Let's begin with the surface the binder covered, on a globin from Sphingomonadales. Neighbouring helices brought leucine, valine and isoleucine side chains together into a nonpolar patch. Around it lay a tyrosine, an asparagine and a glutamine, all able to form hydrogen bonds, and several acidic residues.

Here is the target: MKTTENALAAILEESLYAVSANDEDITPRFFERFFALHPGQRANFFHPNITCGAMVNEILQSLLGLATQESWVPTSIQSLVIAHRSYGDIPLALYDEALDLLVETLALAAGERWTTQYDAAWRTQCAELKIMIARAH

And here is the starting design, a minibinder of 68 residues: SKLDKLREILRELRRNIEDEPEAKRLARKAVEEIEKEGISFEELQEALGQFDPASATLIQTKVRRAAQ

The two are predicted to dock like this:
Amino acid sequence: MKTTENALAAILEESLYAVSANDEDITPRFFERFFALHPGQRANFFHPNITCGAMVNEILQSLLGLATQESWVPTSIQSLVIAHRSYGDIPLALYDEALDLLVETLALAAGERWTTQYDAAWRTQCAELKIMIARAH
Amino acid sequence: SKLDKLREILRELRRNIEDEPEAKRLARKAVEEIEKEGISFEELQEALGQFDPASATLIQTKVRRAAQ
């Protein structure tokens, strides 16, 4: 079990080296694309104390933690869902779309370094996270 | 500030992230600083805010594994 999950985790980590190679902060690119699709959501992220980069990091950390079955991840996801209820009623479909957009944004940032193996690994792990979010929703 | 030394260690870790022996040493150094100063999870996220999310994720993963 750990060997298979370590292989998935290794692929995810390798892809993040590819994404980070140009020191590009993907957060602005992700939110520009997200708000283009969901203009009404901009108000939920307008407040000056919202740390959008920390949110992206937390999601990426959760995805890696799921790949290695780290015990802290379910509690962290429950806390994330509860916290976002305080900003309004966020439909489950929006979480799913955001995760898909995140993977696409990682791929764009990595450019020609992005492989089909990286893409498949991220989509597999996101599918697990989508289920976990749905259960906490 | 309380986080200045940690931020410096994490920057050094970022610069050496692909040098596995050095990254491991720096990750342990970061753990020692976190324990010494009583740095919270939220404060760690603040310190990681100096990096792009991909880098922050790689760094935090190494630090978490060093703490185990």
């Amino acid at each position: 079990m750990k060997t298979t999950e370590n292989a998935l985790a290794a692929i995810l980590e390798e892809s993040l080296y590819a994404v980070s190679a140009n020191d590009e902060d993907i957060t602005p690119r992700f939110f520009e694309r997200f708000f283009a699709l969901h203009p009404g959501q901009r108000a939920n992220f307008f407040h000056p104390n919202i740390t959008c980069g920390a949110m992206v990091n937390e999601i990426l950390q959760s995805l890696l933690g799921l790949a290695t079955q780290e015990s802290w991840v379910p509690t962290s996801i429950q806390s994330l869902v509860i916290a976002h209820r305080s900003y309004g009623d966020i439909p489950l479909a929006l979480y799913d779309e955001a995760l898909d957009l995140l993977v696409e944004t990682l791929a764009l940032a990595a450019g020609e370094r992005w492989t089909t193996q990286y893409d498949a690994a991220w989509r597999t792990q996101c599918a697990e996270l989508k289920i976990m979010i749905a259960r906490a929703h | 500030s309380k986080l200045d030394k940690l931020r410096e260690i994490l920057r050094e870790l970022r610069r050496n992230i692909e040098d596995e022996p050095e990254a491991k040493r720096l990750a342990r150094k970061a753990v020692e600083e976190i324990e010494k100063e009583g740095i919270s999870f939220e404060e760690l996220q603040e310190a990681l805010g100096q990096f792009d999310p991909a880098s922050a994720t790689l760094i935090q993963t190494k630090v978490r594994r060093a703490a185990q």

Nothing was measured by experiment; every structure and every effect on binding is a computational prediction.

The binder met this surface mainly with its fourth helix. Its P53, A54, T57 and L58 covered the patch formed by target L16, V19, I26, V56 and L60. At the edges, its R14, R64 and R65 made salt bridges with target D23, E70 and E13, respectively. A script chose the swaps, and each trial was built on and compared with the best design so far, which I'll call the baseline.

## Trial 1: Positions 60 and 64

Q60→L and R64→S, applied to the starting design, yielded a far looser predicted binder. Binder Q60 had hydrogen-bonded to target N57, while binder R64 had engaged target Q61, E70 and W72. Leucine's side chain cannot hydrogen-bond, and serine is short and uncharged, so lost polar contacts were a plausible cause. The variant could not be placed reliably, however, and the baseline stayed.

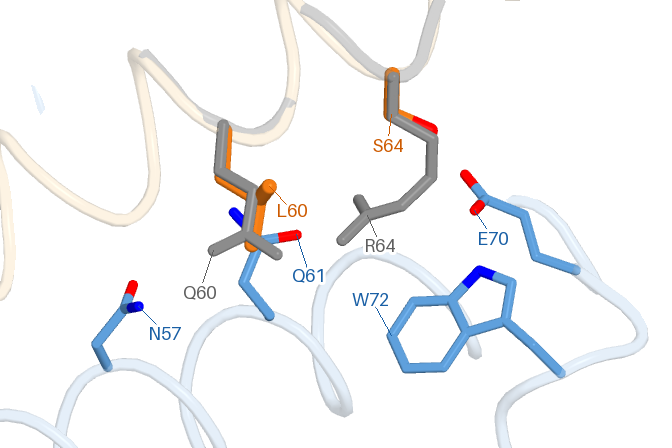
Q60→L and R64→S laid onto the earlier pose, with old side chains in gray, new ones in orange, and target N57, Q61, E70 and W72 in blue. Here and below, any dashes link polar atoms that lie close in one sampled model; the text follows the consensus of the predictions, so the two can differ.

## Trial 2: Positions 52 and 57

With D52→L and T57→V present, the binder's hold was predicted to loosen. Leucine removed a negative charge near target D23 and lay against target E24 and D25. Valine, shaped like threonine but without its hydroxyl, still met target L60 and Q61, but lost contact with target L16 and the hydrogen bonds to N57 and Q61. Binder R14 also let go of target S20 and D23. Those losses probably outweighed any relief from repulsion.

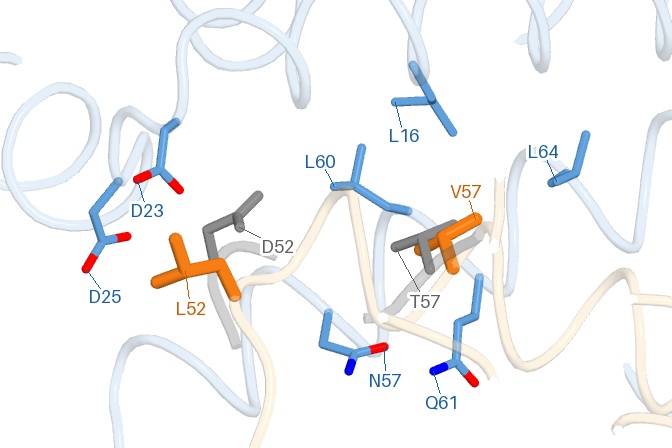
D52→L and T57→V, with target L16, D23, D25, N57, L60 and Q61.

## Trial 3: Positions 52 and 58

D52→L and L58→V rendered the binder less potent in predicted binding. Binder L58 had rested against target E13, L16 and Y17, which a shorter valine might struggle to reach. With no trustworthy placement for the variant, that remained a guess, and the leucine at 52 could equally have been responsible.

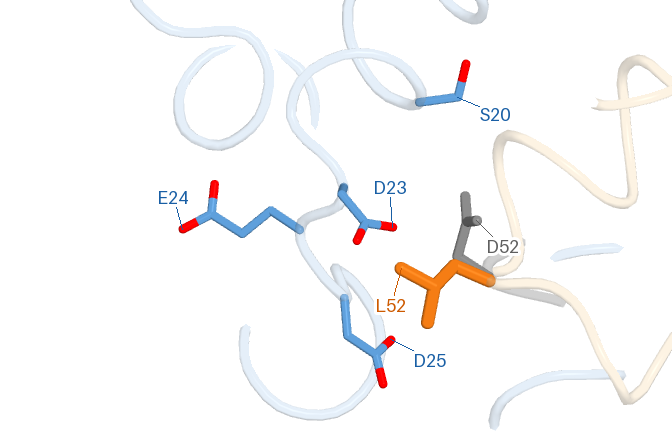
D52→L beside target S20, D23, E24 and D25.

## Trial 4: Positions 64 and 65

When the binder underwent R64→A and R65→N, its complex was expected to form far less readily. These arginines had paired with target E70 and E13, and neither replacement carried a charge. Losing both attractions at an acidic rim seemed a likely explanation, though the variant's position was too uncertain to show new contacts.

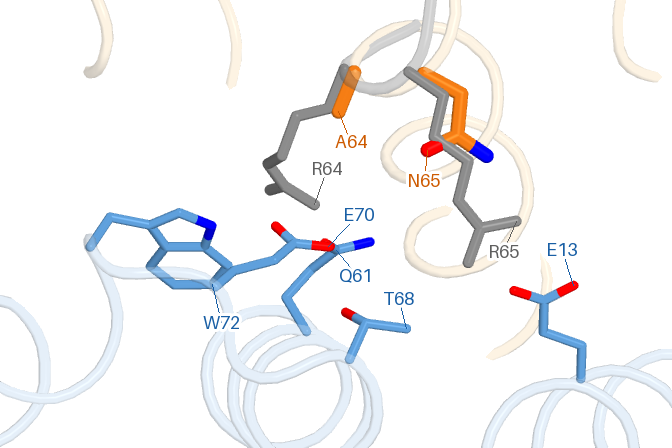
R64→A and R65→N laid onto the earlier pose, near target E13, Q61, E70 and W72.

## Trial 5: Position 54

A54→V yielded a tighter binder in the prediction. Alanine had reached target V19 and S20. Valine kept those contacts and extended to target L16 and I26, although binder T57 gave up its own contact with that leucine. The extra methyl groups apparently filled nonpolar space that alanine had left open. This design became the baseline.

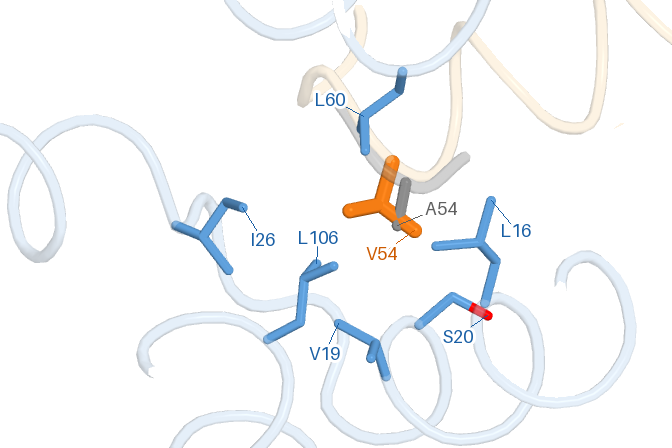
A54→V among target L16, V19, S20, I26, L60 and L106.

## Trial 6: Position 60

With Q60→A in place, the predicted hold stayed about the same. Alanine lost the hydrogen bond to target N57 but still leaned on target Q61. Other contacts shifted both ways: binder Q45 gained a hydrogen bond to target Q61, for example, while binder R14 lost its bond to target S20. Glutamine at 60 seemed dispensable, but the swap was not kept.

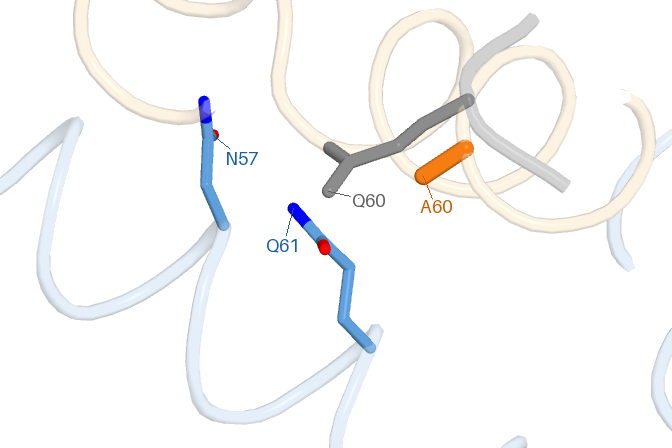
Q60→A next to target N57 and Q61.

## Trial 7: Positions 45 and 53

Q45→L and P53→A rendered the binder more potent in computed binding. Position 45, on the third helix, only grazed target N57 before and after. At the start of the fourth helix, proline had touched target V56 and N57, while alanine kept only V56. The contacts did not explain the gain, though removing a rigid ring may have let the helix settle. Both swaps joined V54 in the baseline.

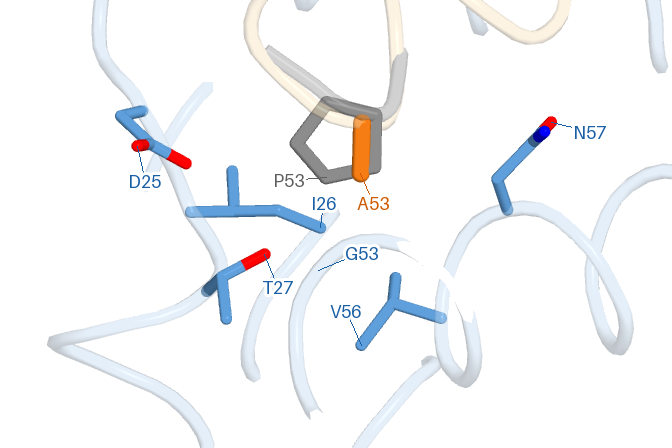
P53→A, with target D25, I26, T27, G53, V56 and N57.

## Trial 8: Positions 53 and 54

After A53→P and V54→A, the complex was predicted to form far less readily. The restored proline touched target G53 and N57 as well as V56, while alanine at 54 withdrew from target L16 and I26 and sat against V19 and S20. Notice that proline's wider contact did not rescue the design. Filling the nonpolar patch probably mattered more.

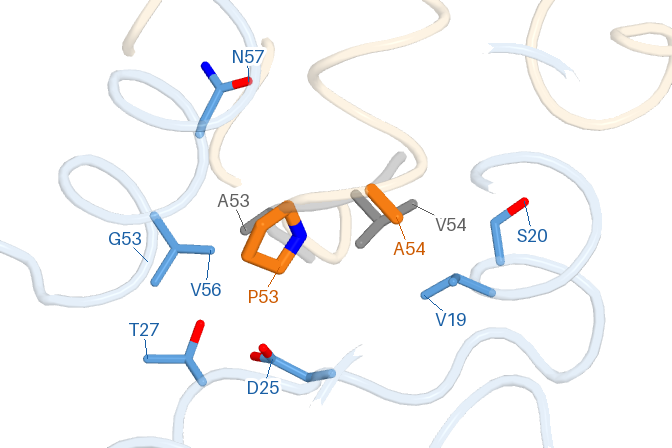
A53→P and V54→A near target V19, S20, G53, V56 and N57.

## Trial 9: Positions 58 and 64

L58→F and R64→F yielded a far looser modelled binder. At 58, the ring kept target Y17 but traded target L16 for S20, suggesting that it could not sit where leucine had. At 64, phenylalanine found no lasting partner in place of arginine's bonds to target Q61 and E70. Binder E18 also left target Y17, and binder Q60 lost its hydrogen bond to target N57. Either swap could have done the damage.

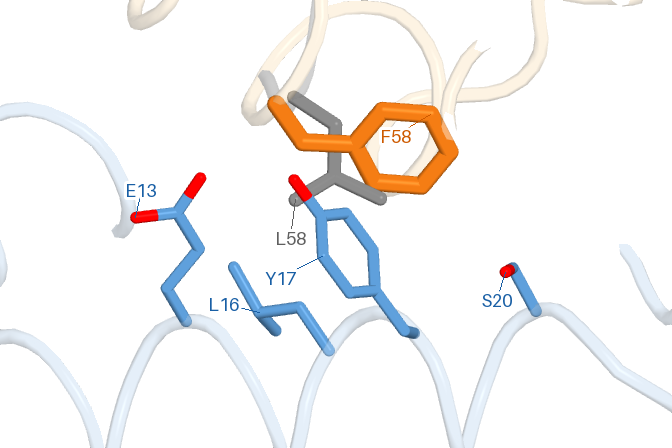
L58→F beside target E13, L16, Y17 and S20.

## Trial 10: Position 54

With V54→A alone, the binder's hold was computed to loosen. Position 54 again lost target L16 and I26, and gains elsewhere, including a backbone hydrogen bond from binder A53 to target D25, did not compensate. The setback was smaller than in trial 8, implying that proline at 53 carried its own cost, at least beside alanine at 54.

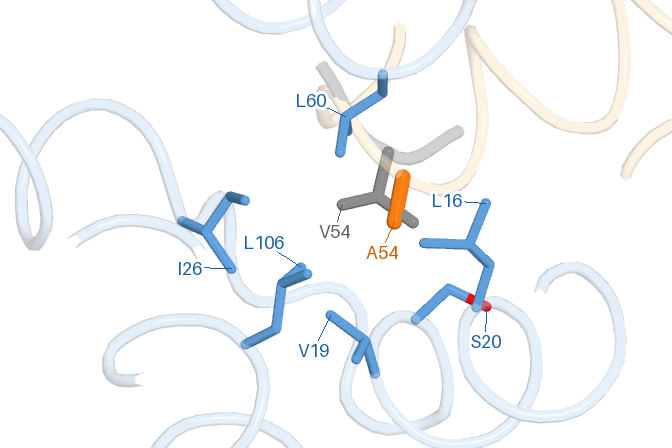
V54→A among target L16, V19, S20, I26, L60 and L106.

## Trial 11: Positions 56 and 65

A56→G and R65→M made the design a less potent binder in the prediction. Position 56 only skimmed target N57 and Q61 either way, but glycine tends to destabilize helices. Methionine gave up the salt bridge to target E13 and merely brushed target E70. Binder K62 took over the pairing with E13, which apparently was not enough.

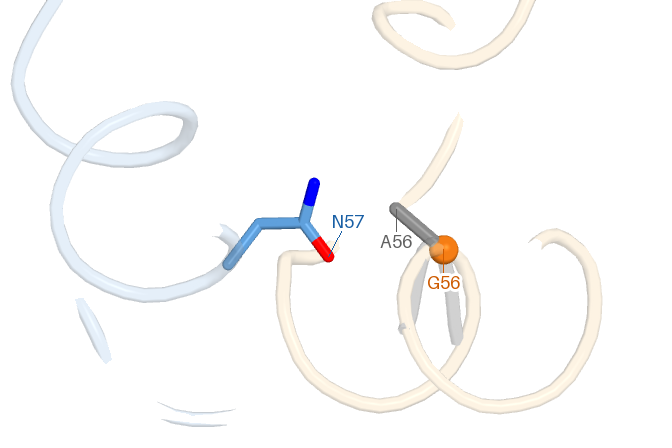
A56→G beside target N57.

## Trial 12: Positions 17 and 56

Once the binder underwent I17→L and A56→L, its complex was expected to form less readily. Loop position 17 stayed against target Y17, and leucine at 56 made fuller contact with target N57 than alanine had. Binder R64, meanwhile, lost its salt bridge to target E70. A bulky nonpolar group against a polar amide may have nudged the helix, but neither swap was tested alone.

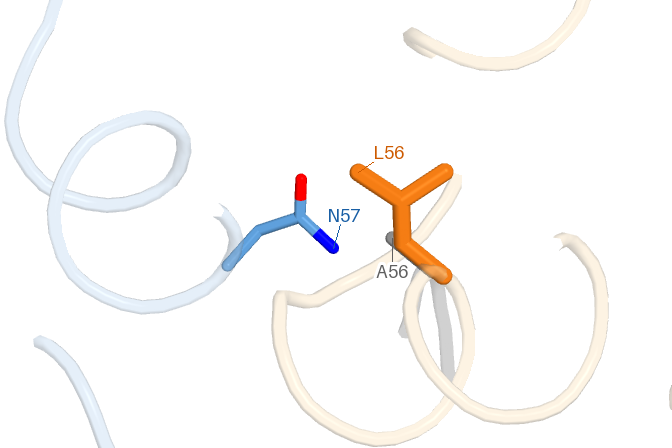
A56→L beside target N57.

## Trial 13: Positions 54 and 56

V54→L and A56→N yielded a looser predicted binder. Leucine kept target L16 and V19 but met S20 instead of I26, so a longer side chain did not mean better reach into the patch. Asparagine at 56 hardly engaged target N57, and binder T57 lost its backbone hydrogen bond to target Q61. Valine's compact shape may have fitted better, although the second swap clouded that reading.

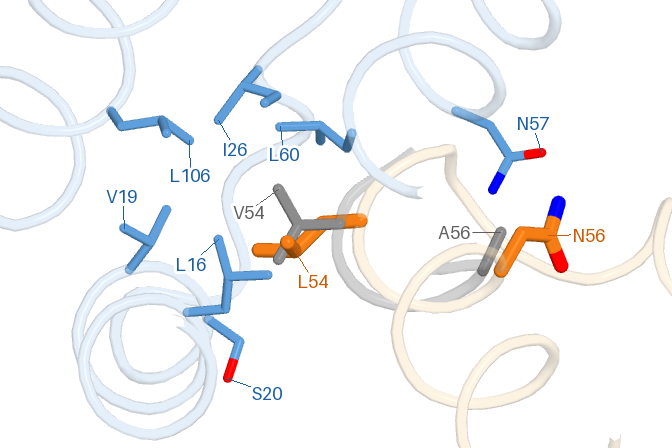
V54→L and A56→N, with target L16, V19, S20, I26 and N57.

## Trial 14: Positions 54 and 65

With V54→T and R65→E present, the predicted hold loosened greatly. Threonine brought a hydroxyl to the nonpolar patch and lost contact with target I26. Glutamate replaced the salt bridge to target E13 with a negative charge facing another, and the bridge from binder R64 to target E70 also disappeared. Poorer packing and charge repulsion could both have contributed.

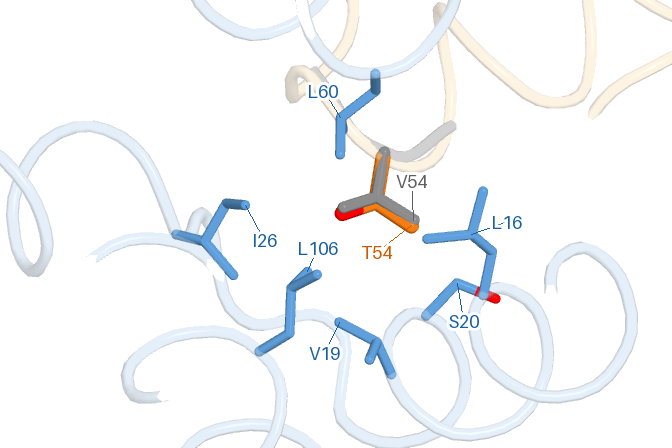
V54→T among target L16, V19, S20, I26, L60 and L106.

## Trial 15: Position 52

D52→E left the binder about as potent as before in computed binding. The longer loop residue still rested on target D25 and remained near the negative charge of target D23, now approaching that of D25 too. The swap preserved both the contact and the charge mismatch, perhaps explaining why little changed. The baseline remained the design from trial 7.

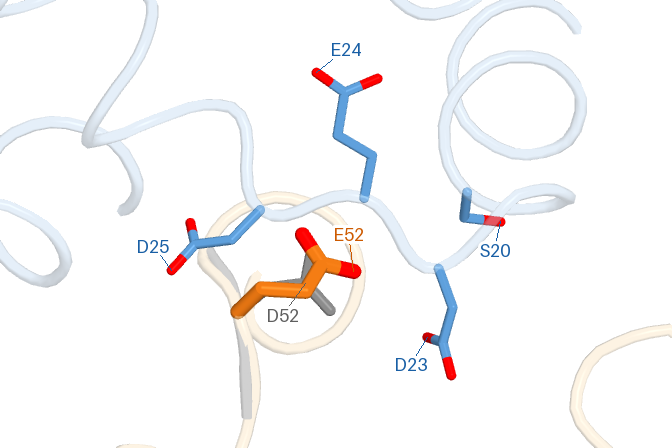
D52→E beside target S20, D23, E24 and D25.

## Trial 16: Positions 55 and 62

When the binder took on S55→H and K62→R, its complex was predicted to form more readily. Serine had lacked a consistent partner, whereas histidine lay against target S20. Arginine kept lysine's hydrogen bond to target Y17. Binder I17 gained a backbone hydrogen bond to that tyrosine and binder V54 picked up target S20, though binder R64 lost its bridge to target E70. A closer fit along this target helix may explain the gain, and the pair entered the baseline together.

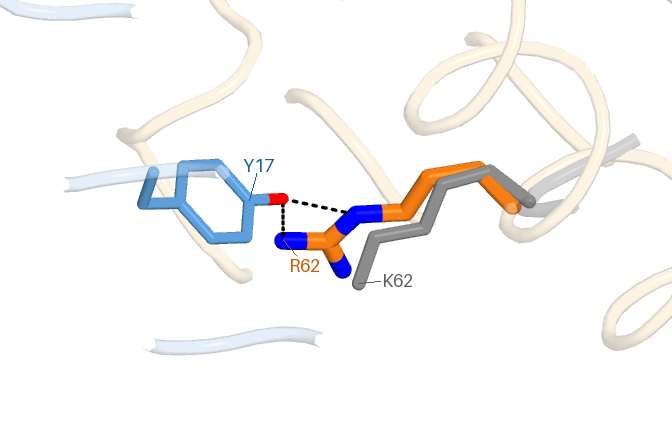
K62→R next to target Y17.

## Trial 17: Position 64

R64→G yielded a binder predicted to be roughly equivalent to the baseline. Arginine's hydrogen bond to target Q61 disappeared with nothing to replace it, as did the backbone bond from binder I17 to target Y17. The arginine had already lost its salt bridge, so perhaps little was left to lose. Its earlier replacements had all come with another swap, so their large setbacks could not be pinned on it alone. Glycine was not kept.

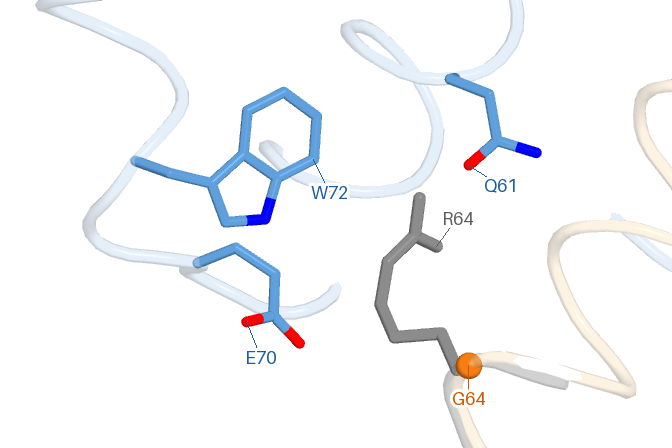
R64→G near target Q61, E70 and W72.

## The design and its interface

The best design overall came from trial 16. It carried Q45→L, P53→A, A54→V, S55→H and K62→R, and was predicted to bind far better than the start, with a confidently modelled interface.

Here is its sequence: SKLDKLREILRELRRNIEDEPEAKRLARKAVEEIEKEGISFEELLEALGQFDAVHATLIQTRVRRAAQ

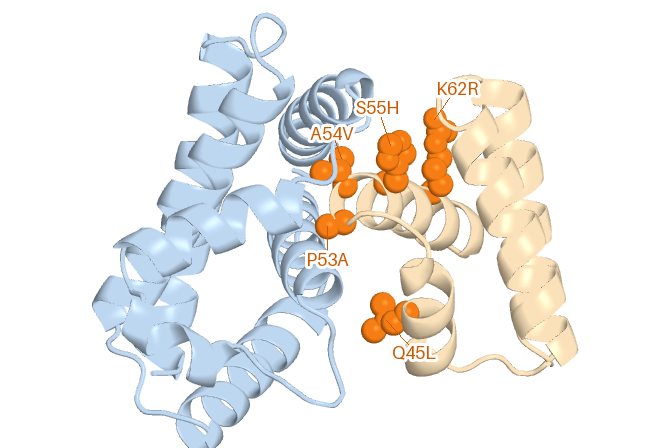
The whole final complex, with the target in pale blue, the binder in pale orange and side chains that differ from the start as orange spheres.

So what did this target want from a binder? Most clearly, the predictions favored a compact, branched, nonpolar side chain at binder position 54, where valine reached target L16, V19 and I26. Alanine did worse, as did paired swaps containing leucine or threonine. Around it, they favored alanine over proline at 53, threonine at 57 to hydrogen-bond with target N57, and leucine at 58 against target L16 and Y17. Position 56 fared best as alanine. The evidence for 56, 57 and 58 came only from paired swaps.

At the rim, the predictions favored binder H55 and R62 together, facing target S20 and Y17, and the best design kept binder R65 and R14 opposite target E13 and D23. There was room to vary, since single swaps at 52, 60 and 64 changed little. The designs to avoid, by these predictions, were those that underfilled the nonpolar patch, brought a hydroxyl to 54 or an aromatic ring to 58, or removed or reversed the positive charge facing target E13.